# Reshaping an antibody against Ricinus communis agglutinin

The target was the ricin B-type lectin domain of Ricinus communis agglutinin: TQPFVTTIVGLYGMCLQANSGKVWLEDCTSEKAEQQWALYADGSIRPQQNRDNCLTTDANIKGTVVKILSCGPASSGQRWMFKNDGTILNLYNGLVLDVRRSDPSLKQIIVHPFHGNLNQIWLPL

The starting antibody Fv, with its heavy chain (HC) and light chain (LC) each numbered sequentially, was: VH: QVQLQQSGPRLVRPSQTLSLTCAISGDSGDPRFYAWSWIRQSPSRGLEWLGRTKNLRSPTNDYAVSVKSRITVNPDTSRNQFTLQLNSVTPEDTALYYCARTDLFYLGNAFDYWGQGTLVTVSS VL: QSALTQPASVSGSPGQSITISCTGTSSDDDLYNFVSWYQQHPDKAPKVLLYDVSRRPSGVSSRFSGSKSGNTASLTISGLQAEDQADYHCSSGGSRGNIVFGGGTKLTVL

Computed backbone of the complex, before any changes:
Amino acid sequence: TQPFVTTIVGLYGMCLQANSGKVWLEDCTSEKAEQQWALYADGSIRPQQNRDNCLTTDANIKGTVVKILSCGPASSGQRWMFKNDGTILNLYNGLVLDVRRSDPSLKQIIVHPFHGNLNQIWLPL
Amino acid sequence: QVQLQQSGPRLVRPSQTLSLTCAISGDSGDPRFYAWSWIRQSPSRGLEWLGRTKNLRSPTNDYAVSVKSRITVNPDTSRNQFTLQLNSVTPEDTALYYCARTDLFYLGNAFDYWGQGTLVTVSS
Amino acid sequence: QSALTQPASVSGSPGQSITISCTGTSSDDDLYNFVSWYQQHPDKAPKVLLYDVSRRPSGVSSRFSGSKSGNTASLTISGLQAEDQADYHCSSGGSRGNIVFGGGTKLTVL
């Protein structure tokens, strides 16, 4: 079926944004294409602007900066689950999406062990 | 803008269940942005967070370890309220109970609105 | 769960500045980025003074300011006034959505 297209709101009410393979939080802007994400049934999270690319981690190391790469097989660190507690869990390494040091100005979104503080809480709108 | 109004009994016997209700009125905005907590206060222990309910994708609850085995916080969206149930109370549960709101995205886990407080005495 | 330690009491004279500390037990200082402060007068519910360590809600006097160094957050009240006599509480988020309060500080204005 069709993917669900949404914005993803995180820390300080800012929006997840992709550009040139990088991902960070930016002030939310209505109808900004870089802030739109297609959520697929296979667990991939893809920039709406390029649905052949996937939100990606290299799996097993906390602190790894998340990036946008071509979508690959199921084992590519590109499958995520939106948990009811507000986290976004990577299905292969068990780490969650995290704003590094709770500081959006660093422009780094990482994977990190769950602790549940606000820098790990996300809301698709 | 938001008001929290508490109701419930002032006296509960040991071993019974303490039940309190917090009614929400005013413009609360999109409920997915908020969590709703119960907090109690006693002279010996100060302020003590007990638990909360939130509804980011579905209702989920977080509870303090000290009461986790005895507590339930229930949302009631049809009546715009939420409740506390604390089972098997003892005199150590005597406290002034508050409900409070948190804005999960903008106010850093701060409790920006509080109910008026309900003093609950647990005594035979 | 991380405990938060506050002094039991502080005092000051009108016009002075005072500082109330709030110290966590974890060496991971990223755990203390979401500290809030509350003022509580007798028989009243707490009222938020600061959130996110140093941010002030609308309507809160600029005499209240906050800072953090490592695992210690501080509330500073400048230009102390008689109505500042109250209890002051800090809070921080903890693991698994748990929220922790400090033990509270009674401020006496001499």

All structures and binding effects were predicted rather than measured, and may be mistaken.

## Trial 1

The replacements were HC Ala35 to Met, HC Tyr106 to Gly, LC Leu31 to Asp and LC Arg96 to Asn. Ala35 had no steady contact, Tyr106 lay against target Tyr12 and Gly13, Leu31 grazed target Asn117, and Arg96 engaged target Phe114 and His115.

The variant ranked higher than the start and became the best design so far. Met35 reached target Leu118 and Asp31 hydrogen-bonded to target His115, while Gly106 and Asn96 kept only faint contacts. The new hydrophobic and polar pairings may have outweighed those losses.

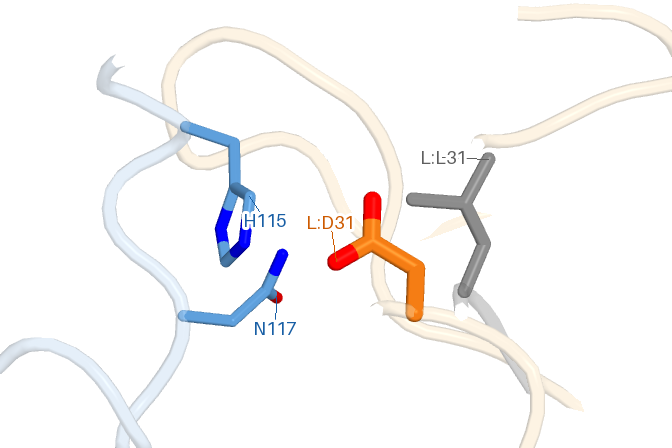
LC Leu31 (gray) to Asp (orange) with target His115 and Asn117 (blue), the old binder overlaid on the new pose. Only one of the repeated predictions is pictured each time, with dashes for its possible hydrogen bonds; the text follows the consensus of the predictions, so the two can differ.

## Trial 2

This trial changed HC Leu56 to Asp, HC Leu104 to Ile, LC Arg55 to Trp and LC Gly94 to Gln. Both leucines had rested on target Ile121 and Arg55 on target Tyr12, while the Gly94 backbone hydrogen-bonded to target Asn117.

Predicted affinity was far lower, and the set was discarded. No reliable pose emerged, though placing a charged aspartate beside hydrophobic Ile121 was one plausible cost.

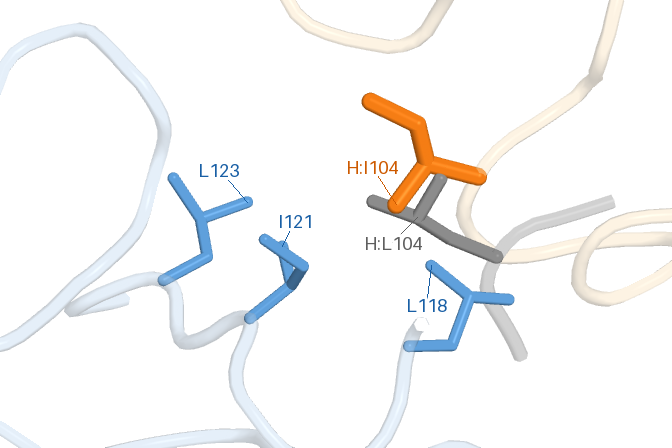
HC Leu104 to Ile, with target Leu118, Ile121 and Leu123.

## Trial 3

HC Phe33 to Tyr, HC Leu104 to Ile and HC Asn109 to Ile accompanied LC Phe34 to Ser. On the target, Leu123 and Leu125 had touched HC Phe33, Ile121 had touched HC Leu104, and Asn117 had hydrogen-bonded to HC Asn109. LC Phe34 had covered target Ser102, His115, Asn117 and Asn119.

The design ranked lower and was dropped. Tyr33 preserved its packing and both isoleucines met target Leu118, but Ser34 only brushed target Asn117. Losing the LC ring's coverage or the Asn109 hydrogen bond could explain the decline.

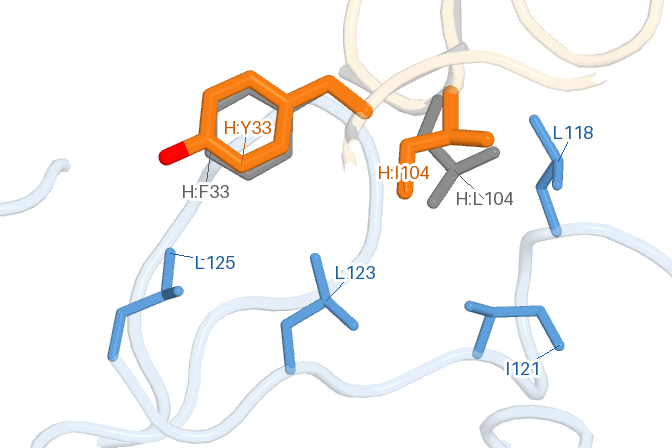
HC Leu104 to Ile and HC Phe33 to Tyr, with target Leu118, Ile121, Leu123 and Leu125.

## Trial 4

Next came HC Asp30 to Asn, HC Lys54 to Arg, HC Arg57 to Tyr and LC Asn98 to Gln. Arg57 had packed against target Phe82, Lys83, Asn84 and Gly86 and hydrogen-bonded to the nearby backbone. The others made little or no contact.

The ranking was essentially unchanged, so the trial 1 design stayed. Tyr57 lay across target Asn84, Gly86, Leu123 and Pro124 and kept a hydrogen bond to the Trp122 backbone, while Arg54 bonded to the backbone of target Asp85. These contacts perhaps offset those lost with Arg57.

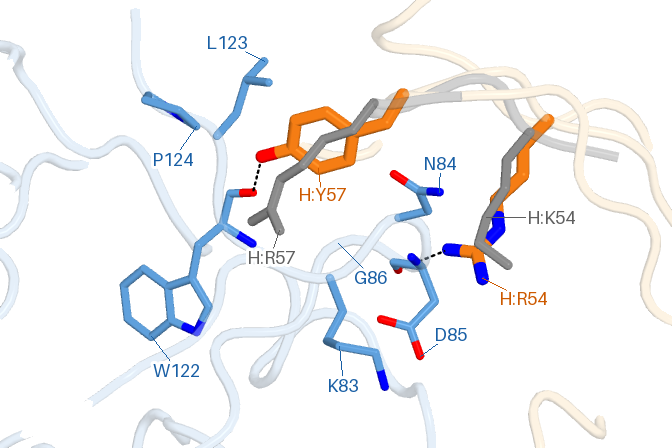
HC Arg57 to Tyr and HC Lys54 to Arg, with target Lys83 through Gly86 and Trp122 through Pro124.

## Trial 5

The replacements were HC Arg52 to Ala, HC Phe105 to Asn, HC Asn109 to Thr and LC Asp30 to His. Phe105 had nestled against target Val9, Tyr12, Gly13 and Leu123, and Asn109 had bonded to target Asn117. Arg52 and Asp30 only skimmed the target.

This was a far poorer predicted binder and was not kept. Its pose was too uncertain to interpret, but swapping a ring for a small polar amide on a largely nonpolar patch probably contributed.

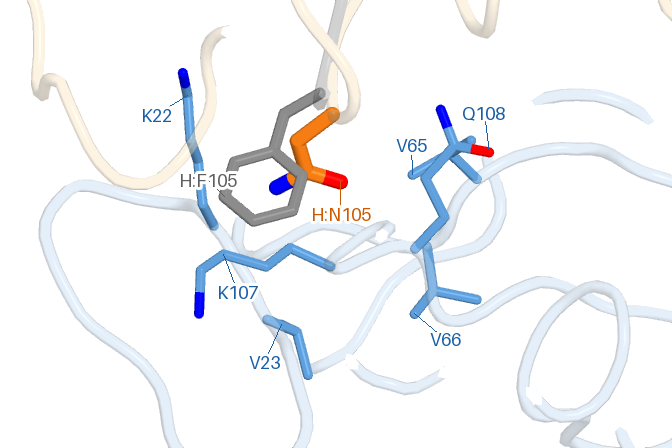
HC Phe105 to Asn with target Lys22, Val23, Val65, Val66, Lys107 and Gln108, the old binder overlaid on the new pose.

## Trial 6

HC Arg57 to Trp was paired with HC Thr60 to Ser. Arg57 had hydrogen-bonded to the target backbone at Lys83, Gly86, Thr87 and Trp122, and Thr60 had touched target Asn84.

The pair was predicted to destabilize the complex greatly and was set aside. The pose shifted, Ser60 made no steady contact, and Trp57 spread over target Asn84 through Gly86, Leu123 and Pro124. Since tyrosine had been tolerated here, the bulkier indole may have fitted poorly.

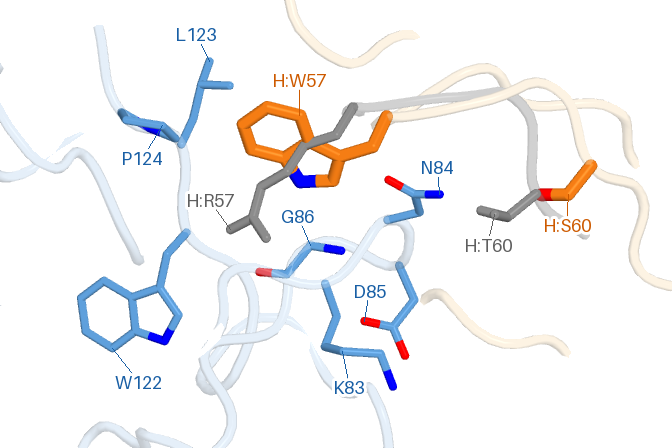
HC Arg57 to Trp and HC Thr60 to Ser, with target Lys83 through Gly86 and Trp122 through Pro124.

## Trial 7

This trial changed LC Gly94 to Gln and LC Ser95 to Tyr. The Gly94 backbone had bonded to target Asn117, and Ser95 had grazed target His115.

Predicted affinity held about level, and neither replacement was adopted. Tyr95 settled against target Phe114, possibly compensating for the hydrogen bond that Gln94 gave up.

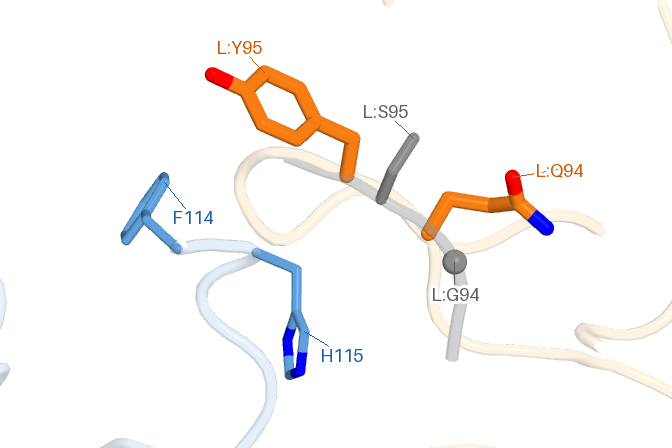
LC Gly94 to Gln and LC Ser95 to Tyr, with target Phe114 and His115.

## Trial 8

HC Phe105 to Asp came with HC Asn109 to Met. Phe105 had occupied the patch around target Val9 and Leu123, and Asn109 had hydrogen-bonded to target Asn117.

The variant ranked far worse and was abandoned. As in trial 5, which also altered both positions, there was no dependable pose. Burying a carboxylate against nonpolar groups would probably be costly, although Met109 could share the blame.

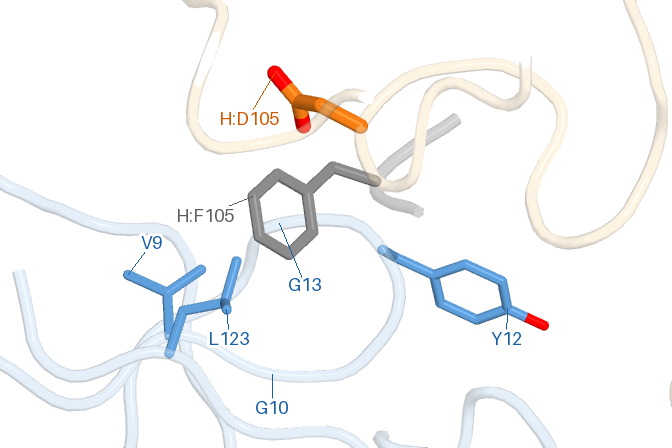
HC Phe105 to Asp, with target Val9, Gly10, Tyr12, Gly13 and Leu123.

## Trial 9

The replacements were HC Thr60 to Ser and LC Phe34 to Gln. Thr60 had touched target Asn84, and Phe34 had lain over target Ser102, His115, Asn117 and Asn119.

Together they were predicted to stabilize the complex, giving a new best design so far. Gln34 hydrogen-bonded to target Ser102 and Asn119 while still touching Asn117, and Ser60 had no steady partner. Glutamine plausibly suited this polar surface because it could reach groups that the shorter serine of trial 3 could not. The tolerance of Ser60 also pointed to Trp57 as the main liability in trial 6.

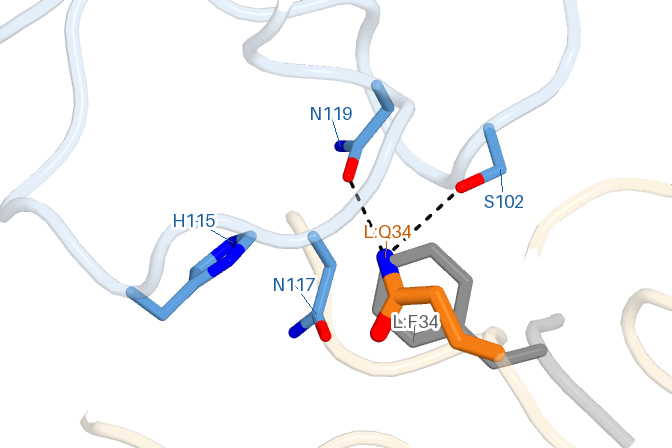
LC Phe34 to Gln, with target Ser102, His115, Asn117 and Asn119.

## Trial 10

LC Gln34 to Phe was combined with LC Gly97 to Asn. Gln34 had bonded to target Ser102 and Asn119, and Gly97 had shared a backbone hydrogen bond with target His115.

The result ranked lower, leaving the trial 9 design in place. Phe34 rested on target His115, Asn117 and Asn119, while Asn97 kept the backbone bond and added contact with target Phe114. That addition may not have repaid the loss of glutamine's hydrogen bonds.

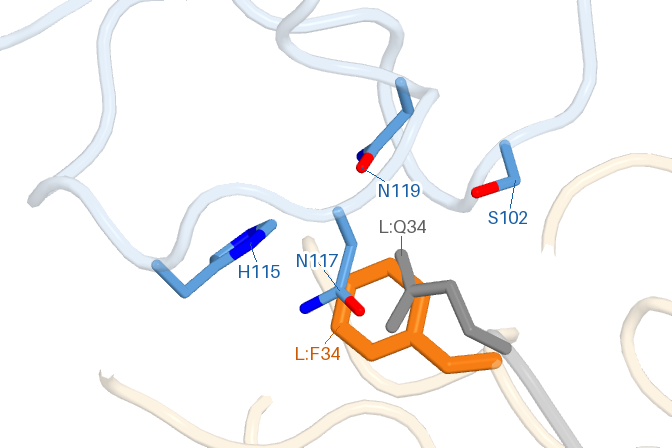
LC Gln34 to Phe, with target Ser102, His115, Asn117 and Asn119.

## Trial 11

LC Gln34 to Phe and LC Gly97 to Asn were tried again, now with HC Phe33 to Arg and HC Ser60 to Thr. The LC residues began with the same contacts as in trial 10. Phe33 had leaned on target Leu123 and Leu125, and Ser60 had no steady contact.

This better predicted binder became the best design so far. The new LC residues made the same contacts as before, while Arg33 barely reached target Leu123 and Thr60 grazed target Asn84. The HC pair was the only difference from trial 10, yet its faint contacts did not explain the gain. The effect may have been indirect, since HC Leu56 gained packing against target Gly86 and Leu123.

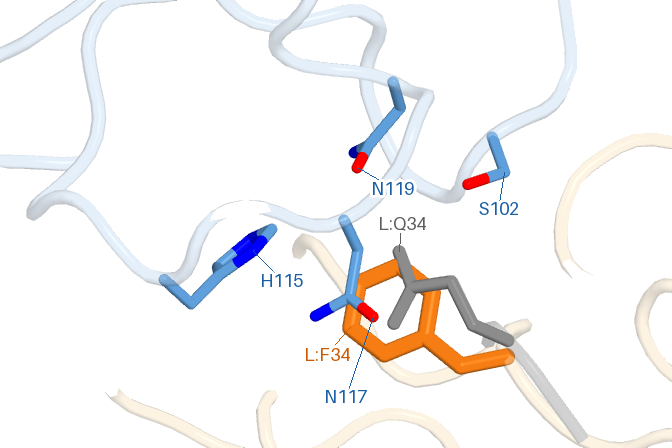
LC Gln34 to Phe beside target Ser102, His115, Asn117 and Asn119.

## Trial 12

This trial changed HC Phe105 to Val and LC Tyr32 to Asp. Phe105 had pressed against target Val9, Gly13 and Leu123, whereas Tyr32 had no steady partner.

Predicted affinity was much lower, and both were rejected. Asp32 formed a salt bridge with target Arg101, but Val105 only brushed target Tyr12 and Gly13, and HC Leu56 lost its packing. Valine is nonpolar but small, which suggested that position 105 needed size as well as hydrophobicity.

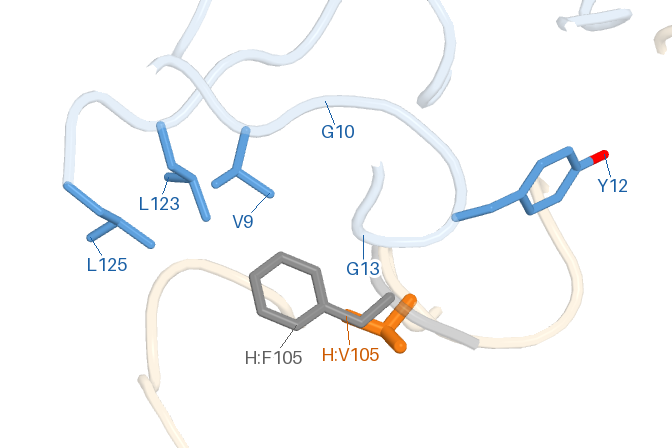
HC Phe105 to Val, with target Val9, Gly10, Tyr12, Gly13, Leu123 and Leu125.

## Trial 13

HC Arg57 to Gly was joined by HC Asn109 to Ile. Arg57 had lain against target Phe82 and Asn84, and Asn109 had hydrogen-bonded to the backbone of target Leu118.

The design ranked far lower and was not carried forward. Gly57 made no steady contact, and Ile109 traded the hydrogen bond for packing against Leu118, which HC Met35 and Thr102 no longer contacted. Both the missing arginine and crowding around Leu118 may have mattered.

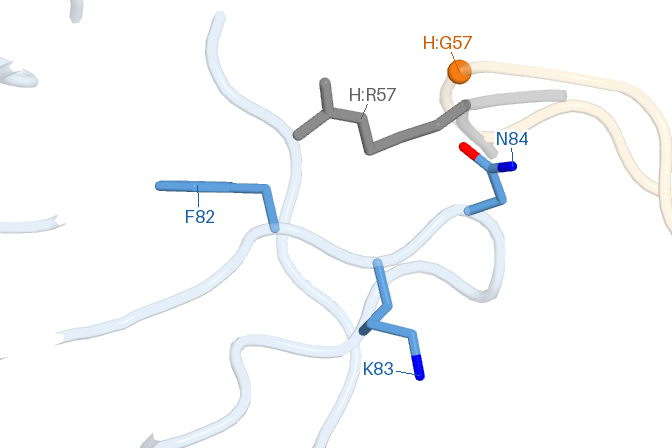
HC Arg57 to Gly, with target Phe82, Lys83 and Asn84.

## Trial 14

The replacements were LC Asp31 to Ser and, in the framework, LC Tyr51 to Trp. Asp31 had touched target His112 and bonded to His115 and Asn119, despite the like charge of target Asp98 nearby. Tyr51 had rested on target Tyr12.

The pair was predicted to destabilize the complex and was dropped. Neither new residue made steady contact, perhaps because serine was too short and tryptophan too bulky to sit as tyrosine had.

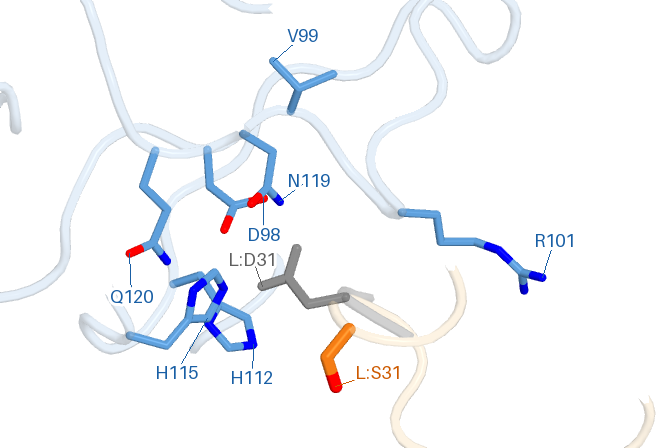
LC Asp31 to Ser, with target residues including Asp98, His112, His115 and Asn119.

## The overall best design

The trial 11 design finished best and ranked far higher than the start. It carried HC Arg33, Met35 and Gly106 and LC Asp31, Asn96 and Asn97.

Its sequence was: VH: QVQLQQSGPRLVRPSQTLSLTCAISGDSGDPRRYMWSWIRQSPSRGLEWLGRTKNLRSPTNDYAVSVKSRITVNPDTSRNQFTLQLNSVTPEDTALYYCARTDLFGLGNAFDYWGQGTLVTVSS VL: QSALTQPASVSGSPGQSITISCTGTSSDDDDYNFVSWYQQHPDKAPKVLLYDVSRRPSGVSSRFSGSKSGNTASLTISGLQAEDQADYHCSSGGSNNNIVFGGGTKLTVL

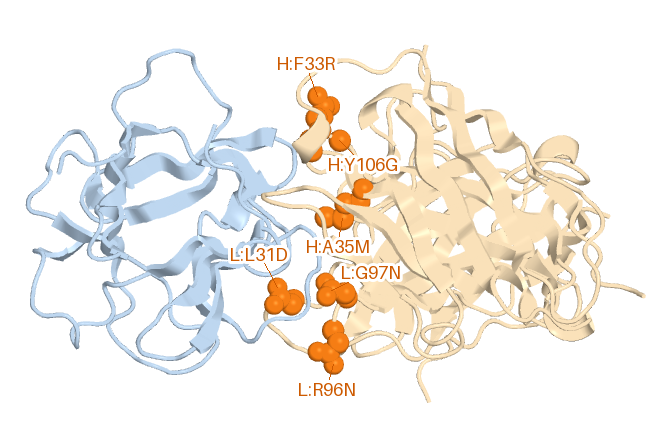
The final complex, with the target pale blue, the binder pale orange and side chains differing from the start as orange spheres.

## What the predictions favored

On the HC side, the predictions favored sizeable hydrophobic residues. Phe105 and Leu104 in the third binding loop, helped by Met35 and Leu56, covered target Val9, Leu118, Ile121 and Leu123. Near target Asn84, HC position 57 suited arginine and tolerated tyrosine, while HC Asn109 supplied a hydrogen bond.

The LC met a more polar surface. In its first loop, Asp28 and Asp30 paired with target Lys62 and Arg100, Asp31 bonded to target His115 and Asn119, and position 34 accepted glutamine or phenylalanine depending on context. Its third loop held target His115 and Asn117 through backbone bonds, and LC Tyr51, Asp52 and Arg55 gathered around target Tyr12.

The predictions disfavored small or polar residues at HC 105, glycine or tryptophan at HC 57, replacing HC Asn109, and serine at LC 31 or 34, with HC Asp56 and tryptophan at LC 51 or 55 also suspect. Because replacements always came in groups, each of these preferences remained an inference.